# Reading the interface between a minibinder and PaaY

A phenylalanine on a target loop sits among the side chains of the binder's helices, flanked by charged residues and a second aromatic ring. It belongs to PaaY, a phenylacetic acid degradation protein from Klebsiella pneumoniae. The 92-residue minibinder meets this surface with its second and third helices, while its tail forms a short strand beside the target's N-terminal segment.

Target sequence: MPIYQIDGLTPVVPEESYVHPTAVLIGDVILGKGVYVGPNASLRGDFGRIVVKDGANIQDNCVMHGFPGQDTVVEEEGHIGHGAILHGCVIGRNALVGMSAVIIDGAVIGENSIVGASAFVKANAEMPANHLIIGSPAKADSHPERTGAGVEKTRYP

Starting binder: GGLKTMADVEAELAKIEKEVAGKSAEELKDLAKELFRRAKAAMTALWELWKANPELRMQYADVPGRLEQAADEMYQKFIDGEVESEAFQPVN

Structure prediction before any mutation:
């Protein structure tokens, strides 16, 4: 299992979490409990810290990396689909990141949101909770029915 | 002191690239901690400059990847040469 320490910082992998033998973990990587890290995933905590909180999963071939002082964070129950690239971003609780999506520095994905497959979320984008976020560059879907909030809202000029 | 401009960052990146490429694993063993510190400082300066001047990201988009590649070259040299450094070593 290719786990490496850097400058005294060793990846933290709780017994309750699973890291596939082909995954690479380097340096300042902190996994919570009940985390799954899939085959060929690369979690690089050599510059920015990598944090994957309780119950989250990182699917096959994902890459997590970031700038110093710009941690890459997957909050509790986050689902990171196959081949996604997370670089210096925060993925909110219970959010789903679609396959091959690219989310970069300073971007924040609100809780429970779904980032569509192959979406590109640009730097510093602040995406709302409970939305579908799609496209390249990605935008939050403005349809209120998709948030579960009901449709009582009236558009009035 | 510090790295204040994109020119400063580019010059530091070029120095790091040259030092890593030009040295064996044994030569890098005692330099790795300082090279890593310098790479992190360059990356930090880059990020701060980009936050202050977002348009610079397009102009210097390759700099983060080059810093990562320099670090990876050093890591790979240690692995291939079976050299352990306090700055980087396998855990298992």
């Amino acid at each position: 299992m290719p786990i490496y320490q850097i400058d005294g910082l060793t990846p933290v992998v709780p017994e309750e979490s699973y890291v596939h033998p082909t995954a690479v973990l380097i340096g300042d990587v902190i996994l919570g409990k009940g985390v799954y890290v899939g085959p060929n995933a690369s979690l690089r905590g050599d510059f920015g810290r990598i944090v994957v909180k309780d119950g989250a999963n990182i699917q096959d071939n994902c890459v997590m990396h970031g700038f110093p002082g710009q941690d890459t964070v997957v909050e509790e129950e986050g689902h990171i689909g196959h081949g996604a690239i997370l670089h210096g971003c925060v993925i909110g609780r219970n959010a789903l990141v679609g396959m091959s999506a690219v989310i970069i520095d300073g971007a924040v994905i609100g809780e429970n949101s779904i980032v569509g497959a192959s979406a590109f979320v640009k730097a510093n984008a602040e995406m709302p909770a409970n939305h579908l976020i799609i496209g390249s560059p990605a935008k939050a879907d403005s349809h209120p029915e998709r948030t579960g909030a009901g449709v009582e809202k009236t558009r009035y000029p | 002191g510090g790295l204040k401009t994109m020119a400063d960052v580019e010059a530091e990146l070029a120095k790091i690239e040259k030092e890593v490429a030009g040295k064996s694993a044994e030569e890098l063993k005692d330099l790795a901690k300082e090279l890593f510190r310098r790479a992190k400082a360059a990356m930090t300066a880059l990020w701060e400059l980009w936050k202050a001047n977002p348009e610079l990201r397009m102009q210097y988009a390759d700099v983060p990847g080059r810093l990562e590649q320099a670090a990876d070259e050093m890591y790979q040299k240690f692995i291939d040469g079976e050299v352990e450094s306090e700055a980087f070593q396998p855990v298992n």

All structures and outcomes here are computed predictions, untested by experiment. Mutations are in the binder, and each design is compared with the working design, the best one so far.

## The tail and the third helix

Problem: How does p.Ala87Asp, in the loop before the binder's strand, fare?

Solution: It ranks worse and is dropped. Ala87 makes a backbone hydrogen bond with target Asp7, whereas the mutant cannot be placed reliably on the target. Repulsion between two nearby carboxylates is a plausible cause.

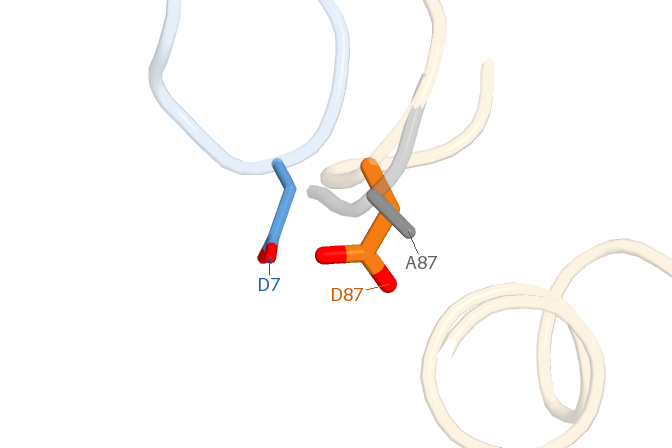
p.Ala87Asp beside target Asp7, with the old side chain gray, the new one orange and target residues blue. Dashes in these pictures mark polar contacts in a single prediction; the text counts only contacts that most of the models share.

Problem: What does p.Phe88Tyr do in the binder's strand?

Solution: The calculation disfavors it, so Phe88 stays. That ring rests against target Tyr4 and Ile6, and with tyrosine the binding arrangement becomes uncertain. The added hydroxyl may fit poorly in this largely nonpolar spot.

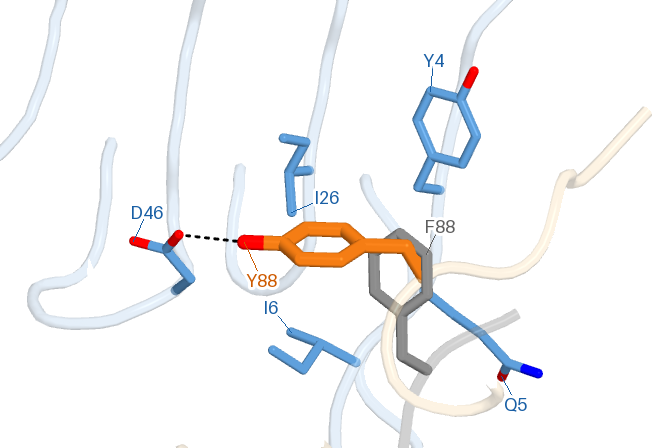
p.Phe88Tyr with target Tyr4, Gln5, Ile6, Ile26 and Asp46.

Problem: Does p.Ala61Val, in the third helix, matter?

Solution: It is predicted to be harmless but brings no gain, and is not kept. Neither side chain makes lasting contact with the target, which probably explains the indifference.

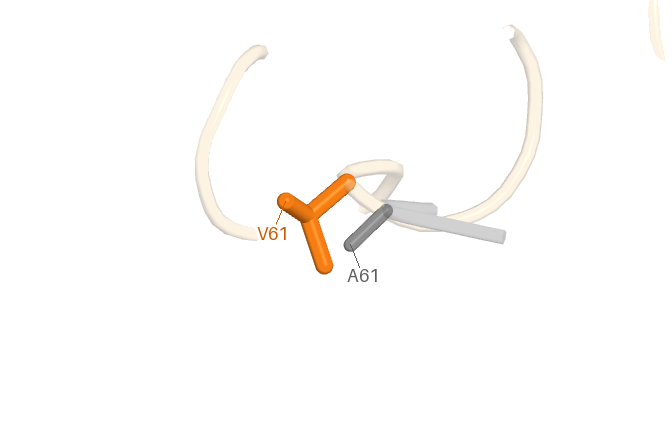
p.Ala61Val, with no target residue near enough to draw.

Problem: What follows from shortening an acid in that helix with p.Glu68Asp?

Solution: The design ranks about the same, and Glu68 is retained. Glutamate lies against target Phe47 and His65 and hydrogen-bonds to target His65 and His87. Aspartate only grazes target Arg44, Phe47 and His65. The contacts do not explain why this loss costs so little.

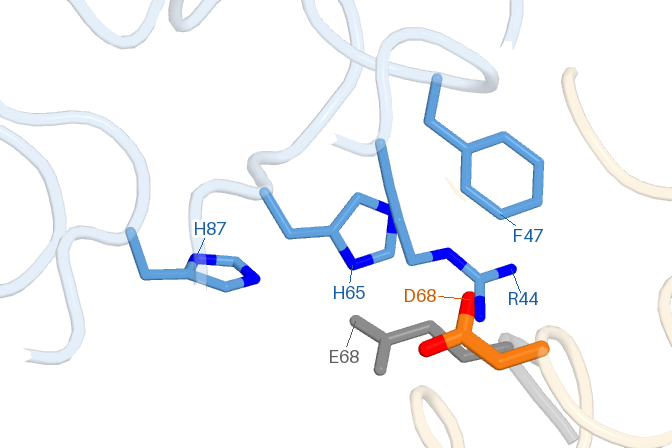
p.Glu68Asp with target Arg44, Phe47, His65 and His87.

Problem: How does p.Ala39Thr + p.Phe88Tyr, changing the second helix and the strand, compare?

Solution: The pair comes out behind in the prediction and is discarded. Ala39 normally touches target Phe47, and Phe88 touches target Tyr4 and Ile6, but this variant has no dependable placement. Tyr88 is unfavorable alone, so threonine's own effect remains unknown.

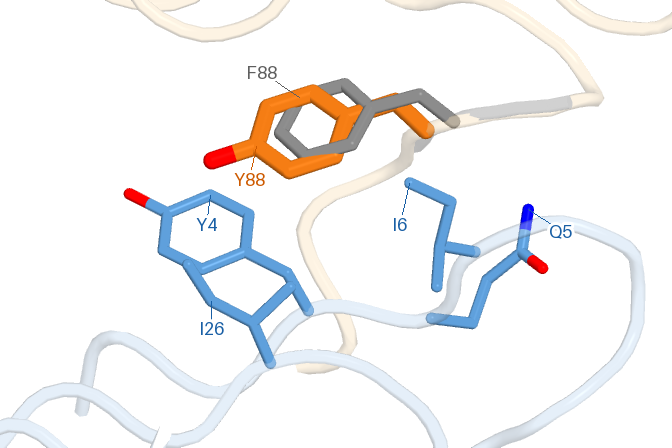
p.Phe88Tyr with target Tyr4, Gln5, Ile6 and Ile26.

Problem: What is the effect of p.Arg57Gln + p.Ala87Leu, in the third helix and tail loop?

Solution: This pair ranks better and becomes the working design. Leu87 keeps the backbone bond to target Asp7 and adds packing against target Ile6 and Asp7. Gln57 gives up arginine's salt bridge to target Asp105. Elsewhere, binder Leu46 reaches target Phe67, and binder Glu86 loses its backbone bond to target Gln5. The added nonpolar contact may outweigh these losses, but neither mutation can be credited alone.

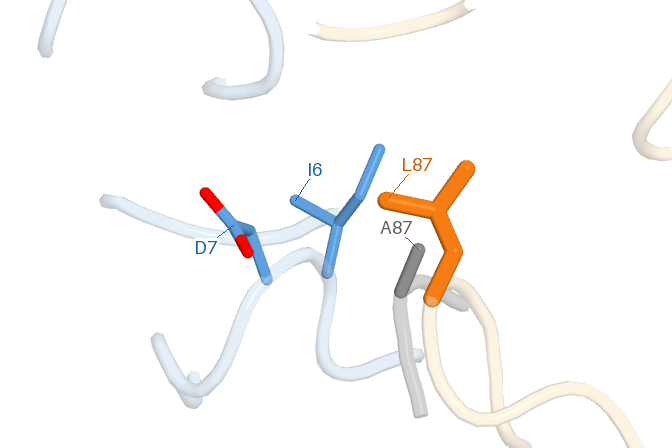
p.Ala87Leu with target Ile6 and Asp7.

Problem: One position earlier in the loop, how does p.Glu86Tyr perform?

Solution: It is far inferior by the score, and Glu86 stays. Glutamate only brushes target Gln5, yet with tyrosine the model finds no trustworthy arrangement of the complex. So faint a contact does not account for so large an effect.

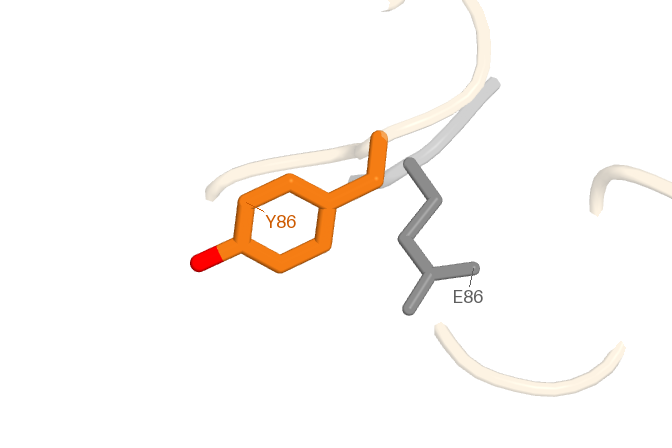
p.Glu86Tyr laid onto the earlier design's pose, with no target residue near enough to draw.

## Around the target's phenylalanines and histidines

Problem: In the second helix, is p.Met43Ile an even exchange?

Solution: It is predicted to be harmful and is set aside. Both residues contact target Phe47, Phe67 and Pro68, but binder Leu46 loses touch with target Phe67. Isoleucine branches close to the backbone and may fit this space less well than flexible methionine.

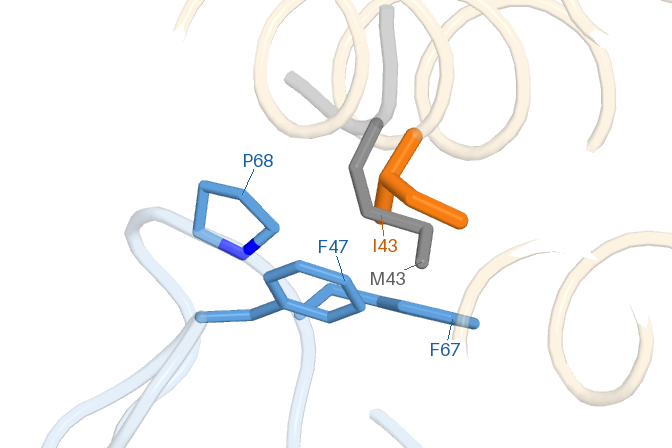
p.Met43Ile with target Phe47, Phe67 and Pro68.

Problem: What happens with p.Pro64Met in the third helix?

Solution: The calculation favors it, and Met64 joins the working design. Like proline, methionine lies against target Phe67, but its neighbors rearrange. Binder Met43, Leu46 and Trp50 leave that ring, Trp50 settles against target Ala123 and Asn124, and binder Tyr60 hydrogen-bonds to target Asp105. The longer side chain may cover the ring well enough to free its neighbors, and removing proline may also ease the helix.

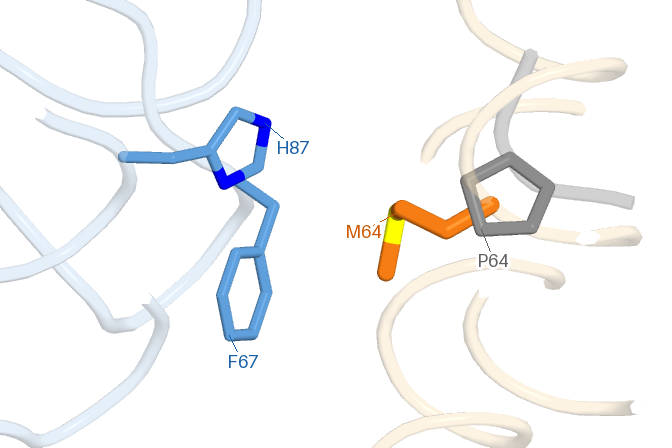
p.Pro64Met with target Phe67 and His87.

Problem: How does p.Glu68Arg + p.Gln89Asn, in the third helix and strand, rank?

Solution: It ranks worse, leaving the working design unchanged. Arg68 still touches target His65 and hydrogen-bonds to target His87, but no longer packs against the latter. Asn89 keeps its backbone bond to target Gln5 while losing glutamine's packing there. Binder Trp50 and Tyr60 lose packing on target Asn124 and Asp105, respectively, and binder Asp72 approaches the like charge of target Asp46. Either mutation could be responsible.

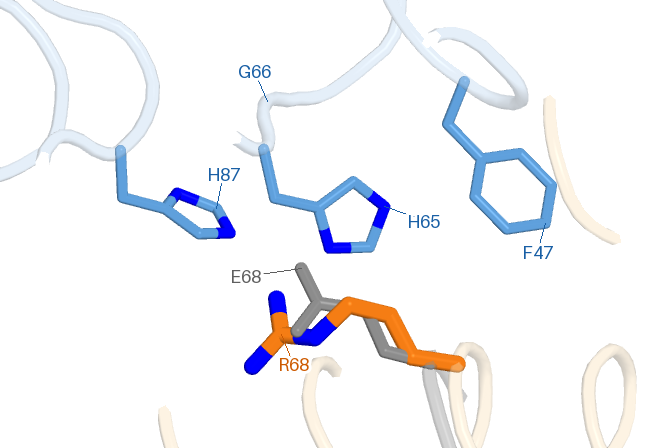
p.Glu68Arg with target Phe47, His65, Gly66 and His87.

Problem: What does p.Glu68Asp do in the present working design?

Solution: Here it comes out behind, so Glu68 remains. Aspartate touches target His65 but loses both the packing and the hydrogen bond with target His87, presumably for lack of reach. The same mutation makes little difference in the starting binder, so the value of that reach seems to depend on the surrounding interface.

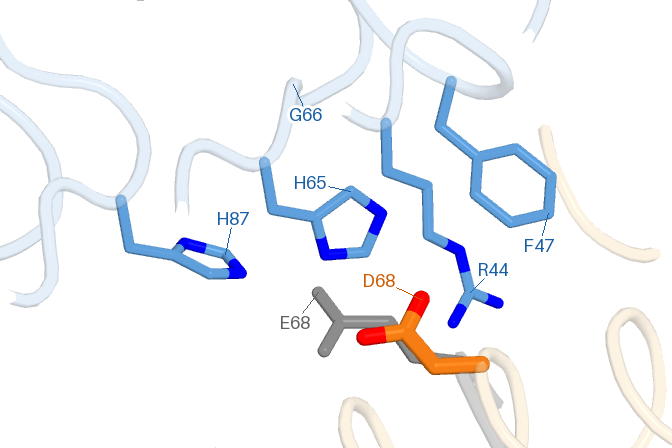
p.Glu68Asp with target Arg44, Phe47, His65, Gly66 and His87.

Problem: What comes of p.Lys40Phe + p.Leu87Val, in the second helix and tail loop?

Solution: The calculation strongly disfavors the pair, and neither is kept. Phe40 contacts target Phe47 and Pro68, as lysine does. Val87 preserves the backbone bond to target Asp7 but loses leucine's packing on target Ile6 and Asp7, while binder Asp72 nears target Asp46. Lost packing and charge repulsion may contribute, though a poor fit of the new ring cannot be excluded.

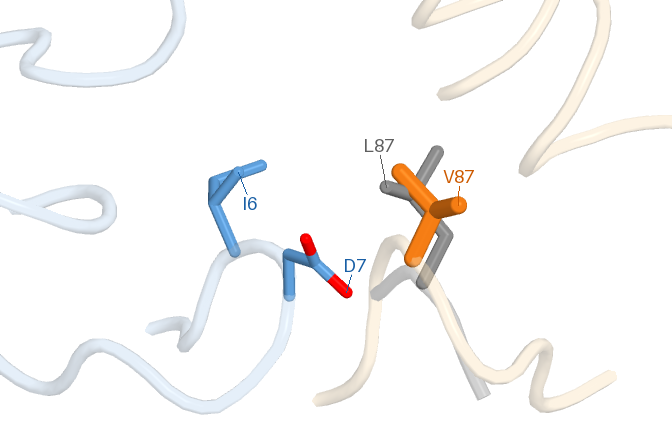
p.Leu87Val with target Ile6 and Asp7.

Problem: How does swapping rings with p.Phe36His in the second helix turn out?

Solution: It is superior by the score and enters the working design. Phenylalanine lies against target Ile6, Asp46 and Phe47. Histidine keeps the contact with target Phe47 and hydrogen-bonds to the backbone of target Asp46. A ring with polar nitrogens appears to suit this border between nonpolar and polar surface.

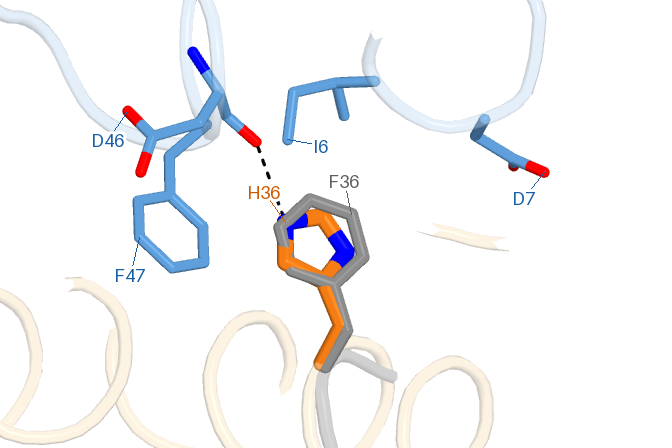
p.Phe36His with target Ile6, Asp7, Asp46 and Phe47.

Problem: One turn along the helix, what does p.Lys40Ala change?

Solution: The prediction is about level, and Lys40 stays. Alanine still touches target Phe47 but no longer reaches target Pro68. This suggests that neither lysine's charge nor its contact with the proline contributes much.

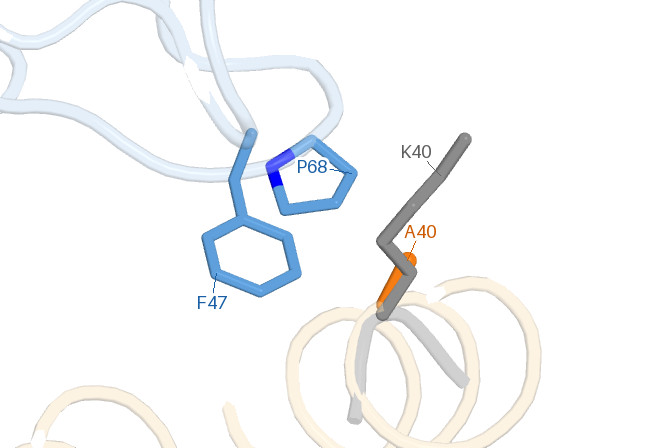
p.Lys40Ala with target Phe47 and Pro68.

## The strand pairing and its surroundings

Problem: What is the result of p.Gln89Ser in the binder's strand?

Solution: It is predicted to be helpful and is carried forward. Serine keeps the backbone pairing with target Gln5 and replaces glutamine's packing with another hydrogen bond to that residue. The backbones of binder Glu86 and Leu87 also bond to target Gln5, and Leu87 presses against target Asp7, although binder Glu68 loses packing on target His87. A small hydroxyl side chain seems to let the tail settle into a fuller hydrogen-bond network.

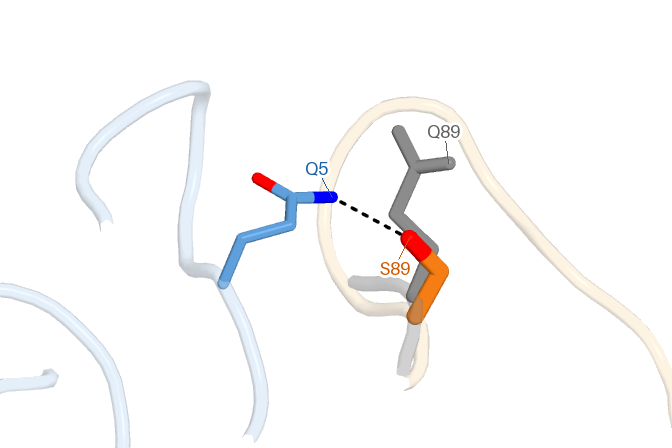
p.Gln89Ser with target Gln5.

Problem: At the same position, how does p.Ser89Phe compare?

Solution: It ranks worse, so Ser89 is retained. Phenylalanine maintains the backbone pairing and lies against target Gln5, but serine's extra hydrogen bond disappears, as do those from binder Glu86 and Leu87 to that residue. As with glutamine, packing here appears to be worth less than the polar network.

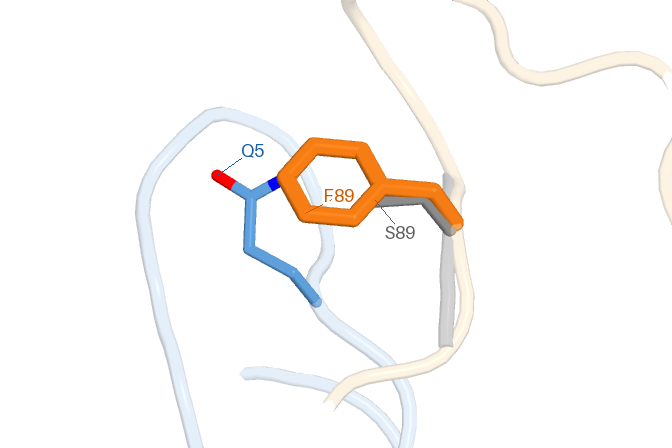
p.Ser89Phe with target Gln5.

Problem: What happens when p.Lys33Val + p.Leu87Lys moves a positive charge from the second helix to the tail loop?

Solution: The design comes out far behind in the prediction and is dropped. Val33 loses lysine's salt bridge to target Asp7. Lys87 forms one instead, keeping the packing and backbone bond there but losing the backbone bond to target Gln5. Binder Glu68 and Phe88 gain contact with target His87 and Ile26, respectively. The origin of the salt bridge may matter, but the contacts do not fully explain so large a decline, and neither mutation is tested alone.

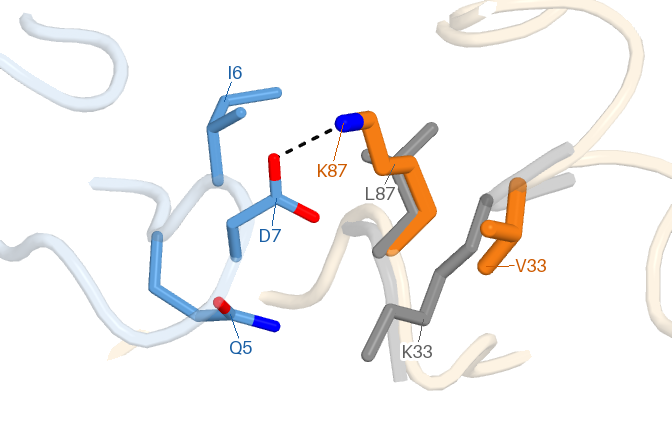
p.Leu87Lys + p.Lys33Val with target Gln5, Ile6 and Asp7.

Problem: In the third helix, what does p.Met64Gly do?

Solution: It is inferior by the score, and Met64 stays. Glycine scarcely reaches target Phe67. Binder Met43 regains contact with that ring, while binder Tyr60 loses packing on target Asp105. Removing the side chain probably leaves the ring less well covered, and glycine may also loosen the helix.

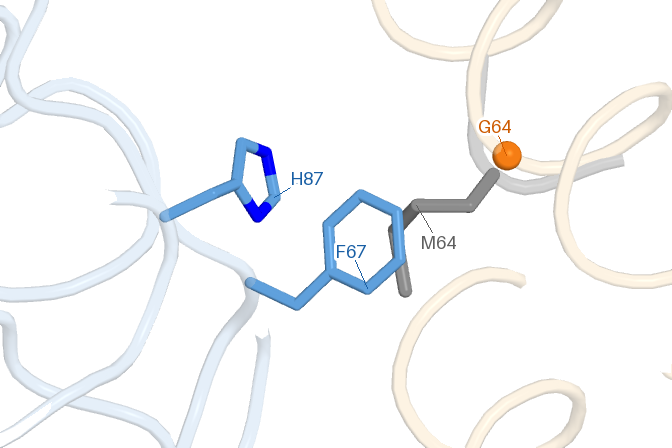
p.Met64Gly with target Phe67 and His87.

## What PaaY wants from a binder

The best design carries p.Phe36His + p.Arg57Gln + p.Pro64Met + p.Ala87Leu + p.Gln89Ser. It ranks far better than the starting binder, and its interface is predicted with confidence.

Final binder: GGLKTMADVEAELAKIEKEVAGKSAEELKDLAKELHRRAKAAMTALWELWKANPELQMQYADVMGRLEQAADEMYQKFIDGEVESELFSPVN

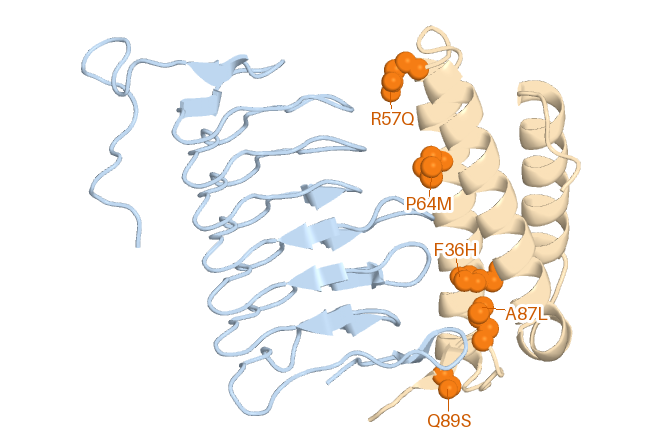
The whole final complex, with the target pale blue, the binder pale orange and side chains that differ from the start as orange spheres.

On the helices, the predictions favor covering the target's two phenylalanines. Binder Met43 and smaller or similar nonpolar surfaces surround target Phe47, while binder Met64 and Trp47 cover target Phe67. Methionine is preferred to isoleucine at binder position 43, and to proline or glycine at 64. At the polar margins, the calculation favors binder His36 for the backbone of target Asp46 and, in the improved interface, binder Glu68 for its reach to target His87. Salt bridges from binder Lys33 to target Asp7 and binder Asp72 to target Arg44 persist, though neither is tested in isolation.

In the tail, the predictions favor backbone pairing with target Ile3, Gln5 and Asp7, supported by binder Leu87, a hydroxyl-free ring at binder position 88 against target Tyr4 and Ile6, and a small hydrogen-bonding serine at 89. Binder positions 40 and 61 tolerate alanine and valine, respectively. The substitutions to avoid, by these predictions, include tyrosine at binder position 86 or 88, a bulky ring at 89, and aspartate at 87, beside the target's own Asp7.